The target was an ADP-ribosyl cyclase/cyclic ADP-ribose hydrolase from the fabid plants, possibly just one domain of it. Its binding site was a largely hydrophobic patch of helix and strand, bordered by loops and lysines. All structures and binding effects here were predicted by computer, and none was measured at the bench.

Target sequence: MAINEEATPSPSSSRPWKYHVFLSFRGEDTRNNFTGHLCRALRQKGINTFMDDELRRGEDISTALLQAIEESKISIIVFSEDYASSKWCLDELVKILDCKKSFEQMVWPVFYKVDPSDIRNYRASFGKALANHECKFKDNMEKVQIWKAALKEAANLSGWPLLDEYFSIHPL

Starting nanobody: QVQLVESGGGLVQAGGSLRLSCAASGFTDEILVMAWYRQAPGKEREWVAAILLFDVLIKYADSVKGRFTISRDNAKNTVYLQMNSLKPEDTAVYYCYVKDDRDYWGQGTQVTVSA

Structure prediction before any mutation:
């Protein structure tokens, strides 16, 4: 019996949620495999899920997308090989971490065929992607530093590494 | 008032089985994150198994794969840990865990596996 409470109770349980789950992912990497299967499984269980569909977006992250992040109980970040190559994904990541702080949202990183240490230390595909962004966004290096900090923060969260495996779906 | 009440611990011989239960109450929203952790004397608490998003995502620590099974009964808001082929190394206090607005922990139930 007995619950170990924090000294500072959270007010987040009173905030309305439009979605249970928001999925942040790189469509080219996982739309038709891990993330697509995850979204389908969640929806079959009646879990209201927002799947970030990059095909619907223009050049800038939409207000509707930012609002969907704010209105979700859980944000799942599917880190994959090309996640950091997408400015859209990095902007979503920054917003998700802001919501974690502001609304005490749950944030779950999933490391799909990537090593979290490569994210934390900007190696392999994450290092290459950041180097390209540093070159492309020379006039806005502050933004690139914000993206780098967000990647490191997210890679230090507890997550569910799915090395070379598909997620387990309970058969119905 | 949130409560997590574990049961099912005890003393068992190596090779035996135990089934742990954790009844969750007092949550105002659906429970999407349920897990089991354990802590041996003098060691840090370690993750054992998790069942996420009802039962869409299930994951086990490598040390228990193939021997332990996590499940839940959504109508009872109860999570279970079926522990088979128990080893002395499994001796620990087992804690039920729920993540919602914050981390919630049960009081723990002792599992002791004799050689």
């Amino acid at each position: 019996m007995a619950i170990n409470e924090e000294a500072t109770p959270s007010p987040s349980s009173s905030r309305p949620w439009k979605y249970h789950v928001f999925l942040s992912f790189r469509g080219e990497d996982t739309r038709n495999n891990f993330t697509g299967h995850l979204c389908r499984a969640l929806r079959q269980k009646g879990i209201n899920t927002f799947m970030d569909d990059e095909l619907r977006r223009g050049e800038d992250i939409s207000t509707a997308l930012l609002q969907a992040i704010e209105e979700s109980k859980i944000s799942i970040i599917v880190f994959s090989e090309d996640y950091a190559s997408s400015k859209w994904c990095l902007d979503e990541l920054v917003k998700i971490l802001d919501c974690k702080k502001s609304f005490e949202q749950m944030v779950w990183p999933v490391f799909y065929k990537v090593d979290p240490s490569d994210i934390r230390n900007y190696r392999a595909s994450f290092g290459k992607a950041l180097a390209n962004h540093e070159c492309k966004f020379k006039d806005n290096m502050e933004k690139v530093q914000i993206w780098k900090a967000a990647l490191k923060e997210a890679a230090n969260l507890s997550g569910w590494p799915l090395l070379d495996e598909y997620f387990s779906i309970h058969p119905l | 008032q949130v409560q997590l009440v574990e049961s099912g611990g005890g003393l068992v011989q190596a090779g035996g089985s135990l089934r742990l239960s954790c009844a969750a109450s007092g949550f105002t929203d659906e429970i999407l994150v349920m897990a089991w952790y354990r802590q041996a004397p003098g060691k840090e608490r370690e993750w054992v198994a998790a069942i996420l998003l009802f039962d869409v995502l299930i994951k086990y620590a490598d040390s228990v794969k193939g021997r332990f099974t996590i499940s839940r009964d959504n109508a009872k808001n109860t999570v279970y840990l079926q522990m088979n082929s128990l080893k002395p190394e499994d001796t620990a206090v087992y804690y039920c865990y729920v993540k919602d607005d914050r981390d919630y922990w049960g009081q723990g139930t002792q599992v002791t596996v004799s050689a």

Numbering runs sequentially along each chain rather than following an antibody scheme.

## Design 1: positions 56 and 102

Here's my read on leucine in place of Val56 with glutamine in place of Arg102: probably no real difference in predicted affinity. In CDR2, leucine met the same target residues as valine: Ala41, Leu42 and Lys45. Neither side chain at CDR3 position 102 made lasting contact. The starting nanobody remained the parent sequence.

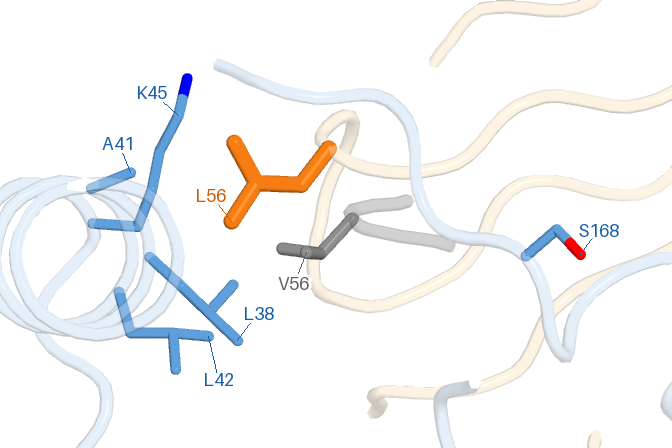
Leucine in place of Val56 near target Ala41, Leu42 and Lys45, with the old side chain gray, the new one orange and target residues blue. Throughout, dashed lines are the polar contacts of just the one model drawn; the text follows the consensus of the predictions, so the two can differ.

## Design 2: position 97

Under phenylalanine in place of Tyr97, the modelled interface became neither stronger nor weaker. Without its hydroxyl, this CDR3 ring settled against target Trp160, where tyrosine had lacked a steady partner. The new contact brought no evident benefit, and the substitution was dropped.

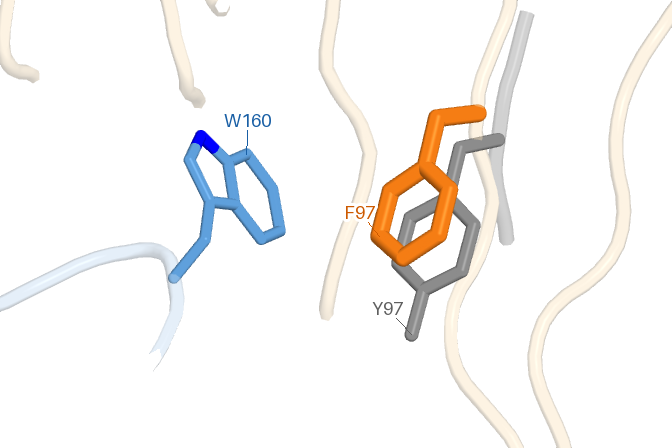
Phenylalanine in place of Tyr97, with target Trp160.

## Design 3: position 103

When the binder took on leucine in place of Asp103, its predicted engagement was preserved. Neither residue held a contact from this CDR3 position, so the added hydrophobic surface presumably had nothing to bury against. The parent sequence stood.

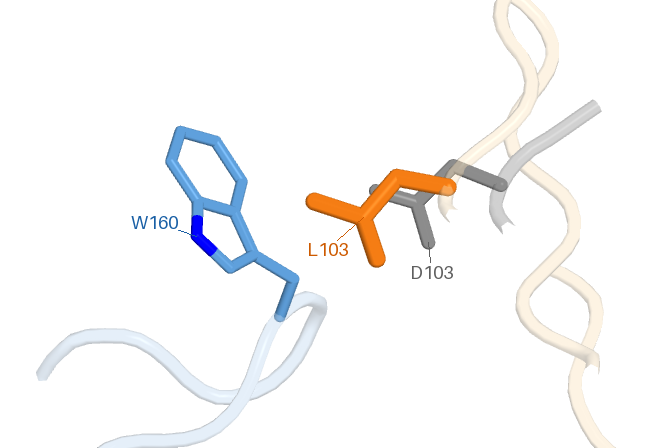
Leucine in place of Asp103, with target Trp160.

## Design 4: positions 30 and 103

Aspartate in place of Glu30 plus glutamate in place of Asp103 appeared to leave computed binding much as it was. In CDR1, a backbone hydrogen bond to target Lys73 dwindled to a glancing contact, while position 103 stayed unengaged. Both substitutions conserved charge, and neither was kept.

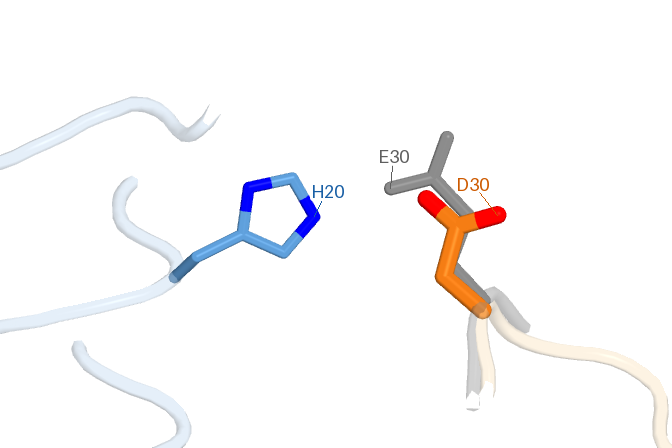
Aspartate in place of Glu30, with target His20.

## Design 5: position 53

With glycine in place of Leu53, predicted binding went up sharply. The CDR2 leucine had rested against target Leu42 and Trp108, whereas glycine only grazed Leu42, Lys45 and Ile47. However, the nanobody repositioned: its Asp29 hydrogen-bonded to target His20, its Leu32 reached Ile47, and its Leu52 reached Ile76.

My inference is that removing the side chain, or freeing the backbone, let the neighbors seat better. This became the parent sequence.

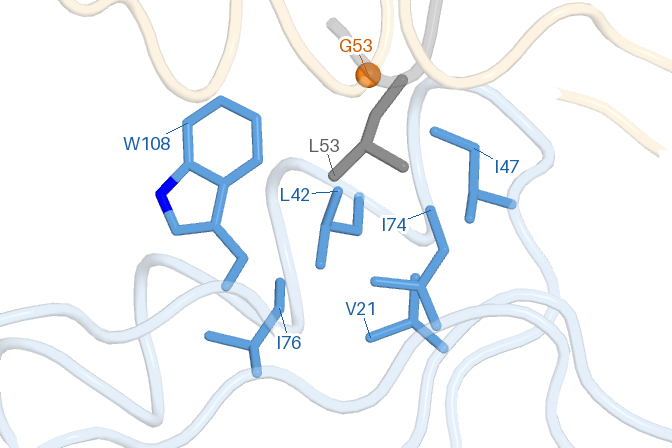
Glycine in place of Leu53, with target Leu42, Ile47, Ile76 and Trp108.

## Design 6: positions 52 and 57

Tyrosine in place of both Leu52 and Leu57 greatly weakened predicted binding. Leu52 had contacted target Ile74, Ile76 and Trp108, and Leu57 had contacted Leu38 and Trp108. The new design could not be placed reliably, leaving no contacts to interpret. Bulky, polar-tipped rings may have fitted this greasy surface poorly, though neither was tested alone. Both leucines stayed.

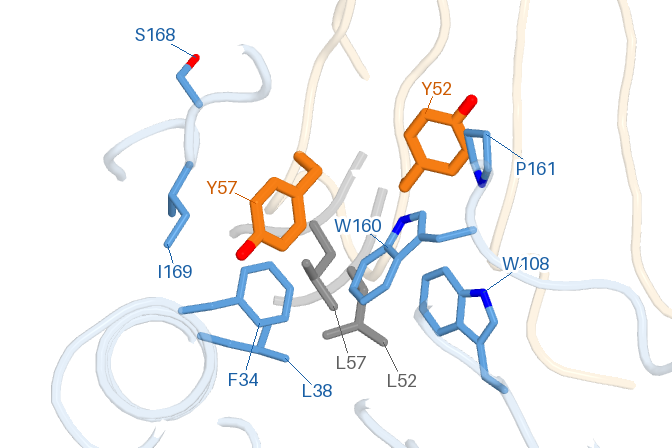
Tyrosine in place of Leu52 and Leu57, with target Phe34, Leu38, Trp108 and Trp160.

## Design 7: position 101

My read on tyrosine in place of Asp101 was no real change in expected affinity. The CDR3 aspartate had brushed target Ser13, and tyrosine leaned on Ser14 in a shifted pose. A ring against a small polar residue probably offered little, and it was not retained.

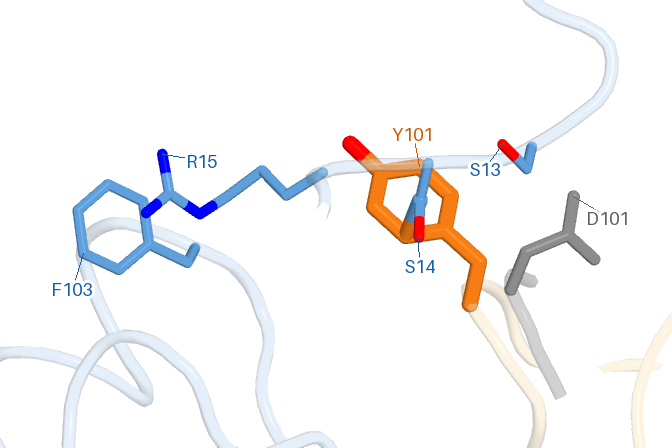
Tyrosine in place of Asp101, with target Ser13, Ser14 and Arg15.

## Design 8: position 30

Under isoleucine in place of Glu30, the predicted interface became stronger. In the parent sequence, glutamate no longer had a steady partner. Isoleucine lightly touched target His20, Lys45, Gly46 and Ile47 as the pose adjusted. A nonpolar side chain may have suited this edge better than an unpaired acid, although such faint contacts explain little. It was carried forward.

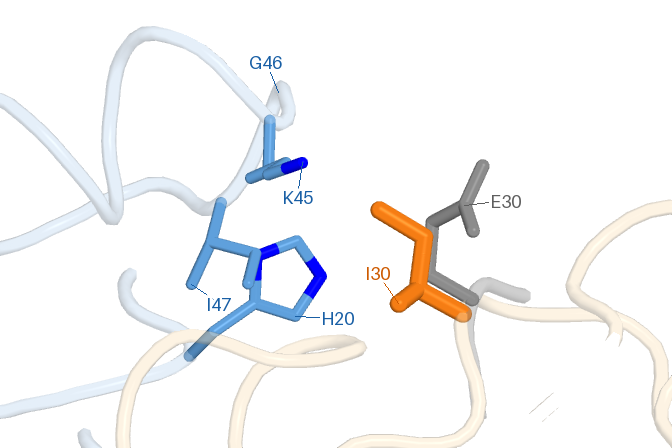
Isoleucine in place of Glu30, with target His20, Lys45, Gly46 and Ile47.

## Design 9: positions 53 and 103

With tryptophan in place of Gly53 and glutamate in place of Asp103, modelled engagement was severely impaired. Tryptophan reached target Leu38, Leu42, Ile76, Trp108 and Val110, far more than glycine had, and the previously unengaged position 103 met Trp160. But the binder moved, costing Asp29 its hydrogen bond to target His20 and pulling Leu32 off His20 and Ile47.

I suspect bulk at 53 displaced CDR1, which would fit design 5, though the paired substitution prevents certainty. Neither was kept.

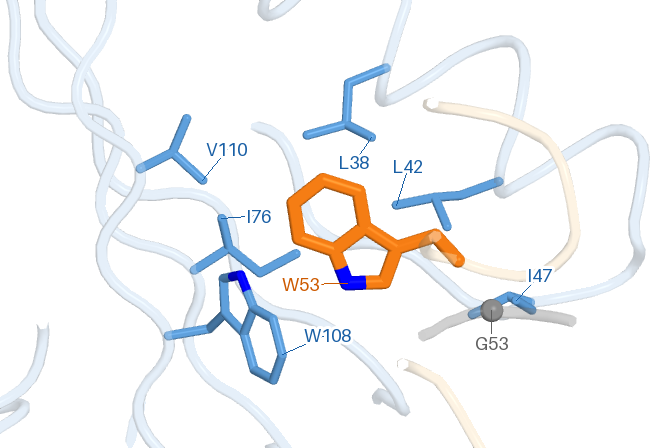
Tryptophan in place of Gly53, with target Leu38, Leu42, Ile76, Trp108 and Val110.

## Design 10: positions 97 and 101

Phenylalanine in place of Tyr97 together with glycine in place of Asp101 appeared to improve computed binding. The ring at 97 moved from target Met106 to Leu162, while glycine skimmed Ser12 just as aspartate had. Binder Lys99 traded a hydrogen bond to the backbone of target Glu104 for a salt bridge with that residue, and binder Phe54 left Ile47.

Removing a nearby acid may have freed Lys99, but neither substitution was tested alone on this parent sequence. Both were carried forward.

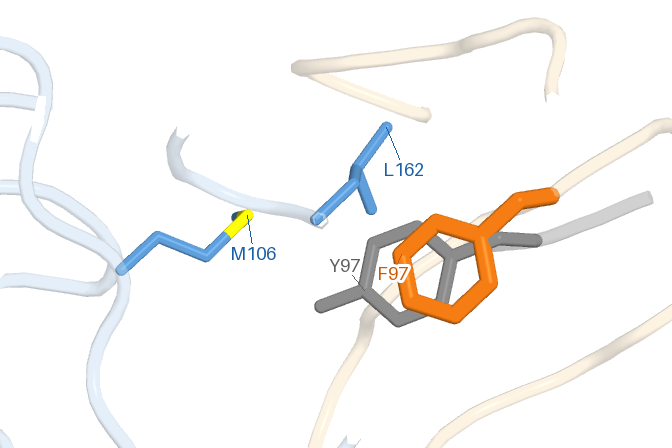
Phenylalanine in place of Tyr97, with target Met106 and Leu162.

## Design 11: positions 50 and 54

With valine in place of Ala50 and isoleucine in place of Phe54, predicted binding went down. Within CDR2, position 50 added target Trp160 to its Trp108 contact, and position 54 stayed on Lys45. The pose shifted, however: binder Leu57 lost target Ile76, and binder Lys59 lost both Trp108 and its hydrogen bond to the Pro109 backbone. Either substitution could have been responsible, and both were dropped.

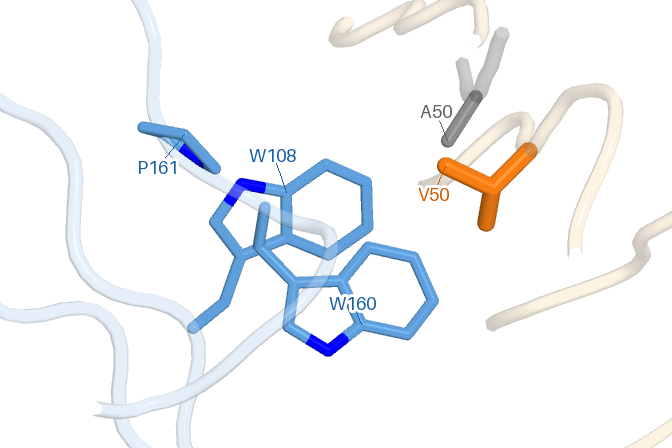
Valine in place of Ala50, with target Trp108, Trp160 and Pro161.

## Design 12: position 52

Isoleucine in place of Leu52 weakened modelled binding dramatically. Leucine had spanned target Ile76 and Trp108, but isoleucine retained only Trp108. As the binder shifted, its Val33 lost Trp108 and its framework Trp47 lost Gly159. Since these isomers are similarly hydrophobic, branching closer to the backbone probably spoiled the fit. Leucine stayed.

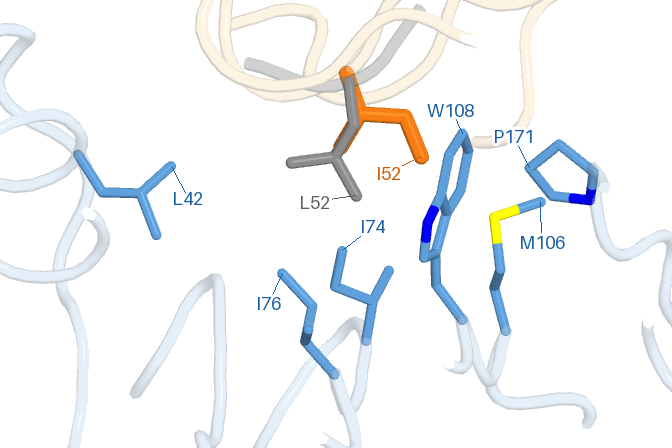
Isoleucine in place of Leu52, with target Ile74, Ile76 and Trp108.

## Design 13: positions 32 and 33

I read histidine in place of Leu32 with isoleucine in place of Val33 as a large loss in predicted affinity. In CDR1, leucine had nestled against target His20, Ile47 and Lys73, whereas histidine merely grazed Met106. Isoleucine kept valine's Met106 and Trp108 contacts and added Trp160, but the altered pose broke binder Asp29's hydrogen bond to His20. A polar ring may have replaced leucine poorly, though position 33 could share the blame. The parent sequence was unchanged.

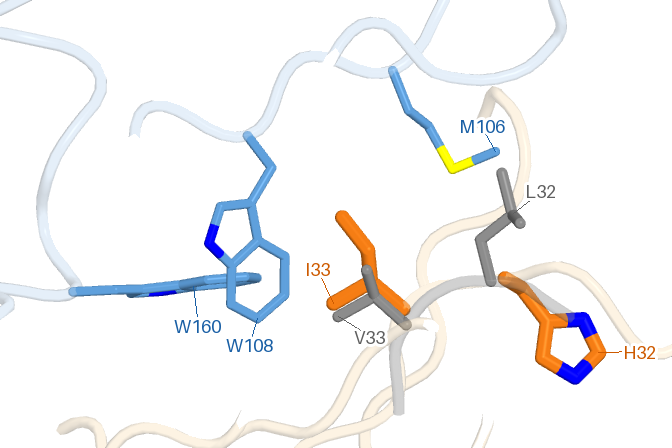
Histidine in place of Leu32 and isoleucine in place of Val33, with target Met106, Trp108 and Trp160 and the old binder overlaid on the new pose.

## Design 14: positions 30 and 32

Under serine in place of Ile30 and tryptophan in place of Leu32, the computed interface became much weaker. Serine lost isoleucine's light contacts. Tryptophan kept target His20 but exchanged Ile47 and Lys73 for Val21 and Ile74. The binder moved, separating its Asp29 from target His20, Ala50 from Trp108, and Leu57 from Ile76. Crowding at 32 was plausible, though serine may have contributed. Neither was retained.

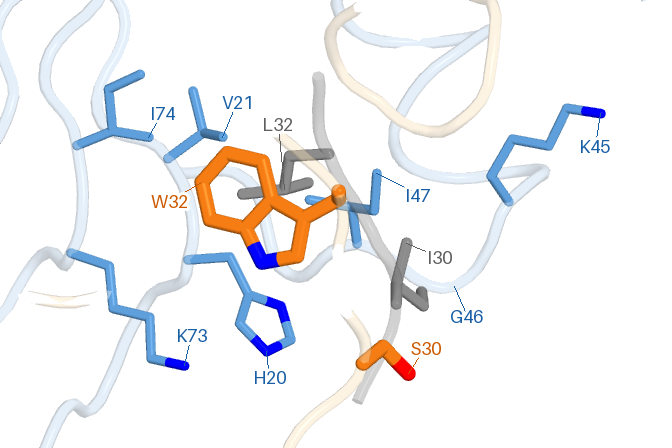
Serine in place of Ile30 and tryptophan in place of Leu32, with target His20, Val21, Ile47, Lys73 and Ile74.

## Design 15: position 50

When the binder took on methionine in place of Ala50, its expected engagement was impaired. Like valine earlier, methionine reached target Trp160 as well as Trp108, and the pose moved. Binder Trp47 lost target Gly159, Leu57 lost Ile76, and Lys99 lost its salt bridge to Glu104. Extra bulk apparently nudged the nanobody out of position, so alanine stayed.

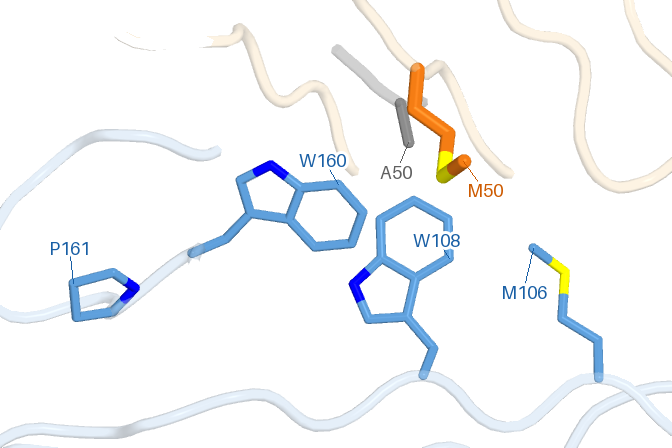
Methionine in place of Ala50, with target Met106, Trp108 and Trp160.

## What the predictions favored

Design 10 was best overall, carrying Ile30, Gly53, Phe97 and Gly101. It had a confidently modelled interface and far better predicted binding than the starting nanobody.

Final sequence: QVQLVESGGGLVQAGGSLRLSCAASGFTDIILVMAWYRQAPGKEREWVAAILGFDVLIKYADSVKGRFTISRDNAKNTVYLQMNSLKPEDTAVYYCFVKDGRDYWGQGTQVTVSA

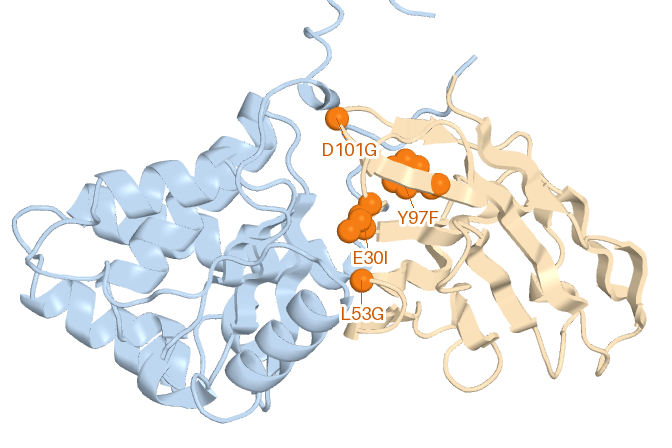
The final complex, with the target pale blue, the binder pale orange and side chains differing from the start as orange spheres.

The predictions favored a core of modest hydrophobic side chains. Binder Val33, Ala50, Leu52 and Leu57 surrounded target Trp108, with both leucines also reaching Ile76. Binder Leu32 covered target His20 and Ile47, Val56 met Ala41 and Leu42, and the aromatic Trp47 and Phe97 met Leu163 and Leu162, respectively.

Around that core, complementary charges paired up: binder Asp29 and Asp100 with target Lys73, Asp55 with Lys45, and Lys99 with Glu104. Hydrogen bonds linked binder Asp29 to target His20 and binder Lys59 to the Pro109 backbone.

The clearest predicted preferences were glycine at 53, leucine at 52, alanine at 50 and isoleucine over glutamate at 30. The models argued against extra bulk at 50 or 53 and isoleucine at 52 and, less directly, against rings at 32, 52 or 57. A larger side chain's new contacts often came at the expense of its neighbors' fit.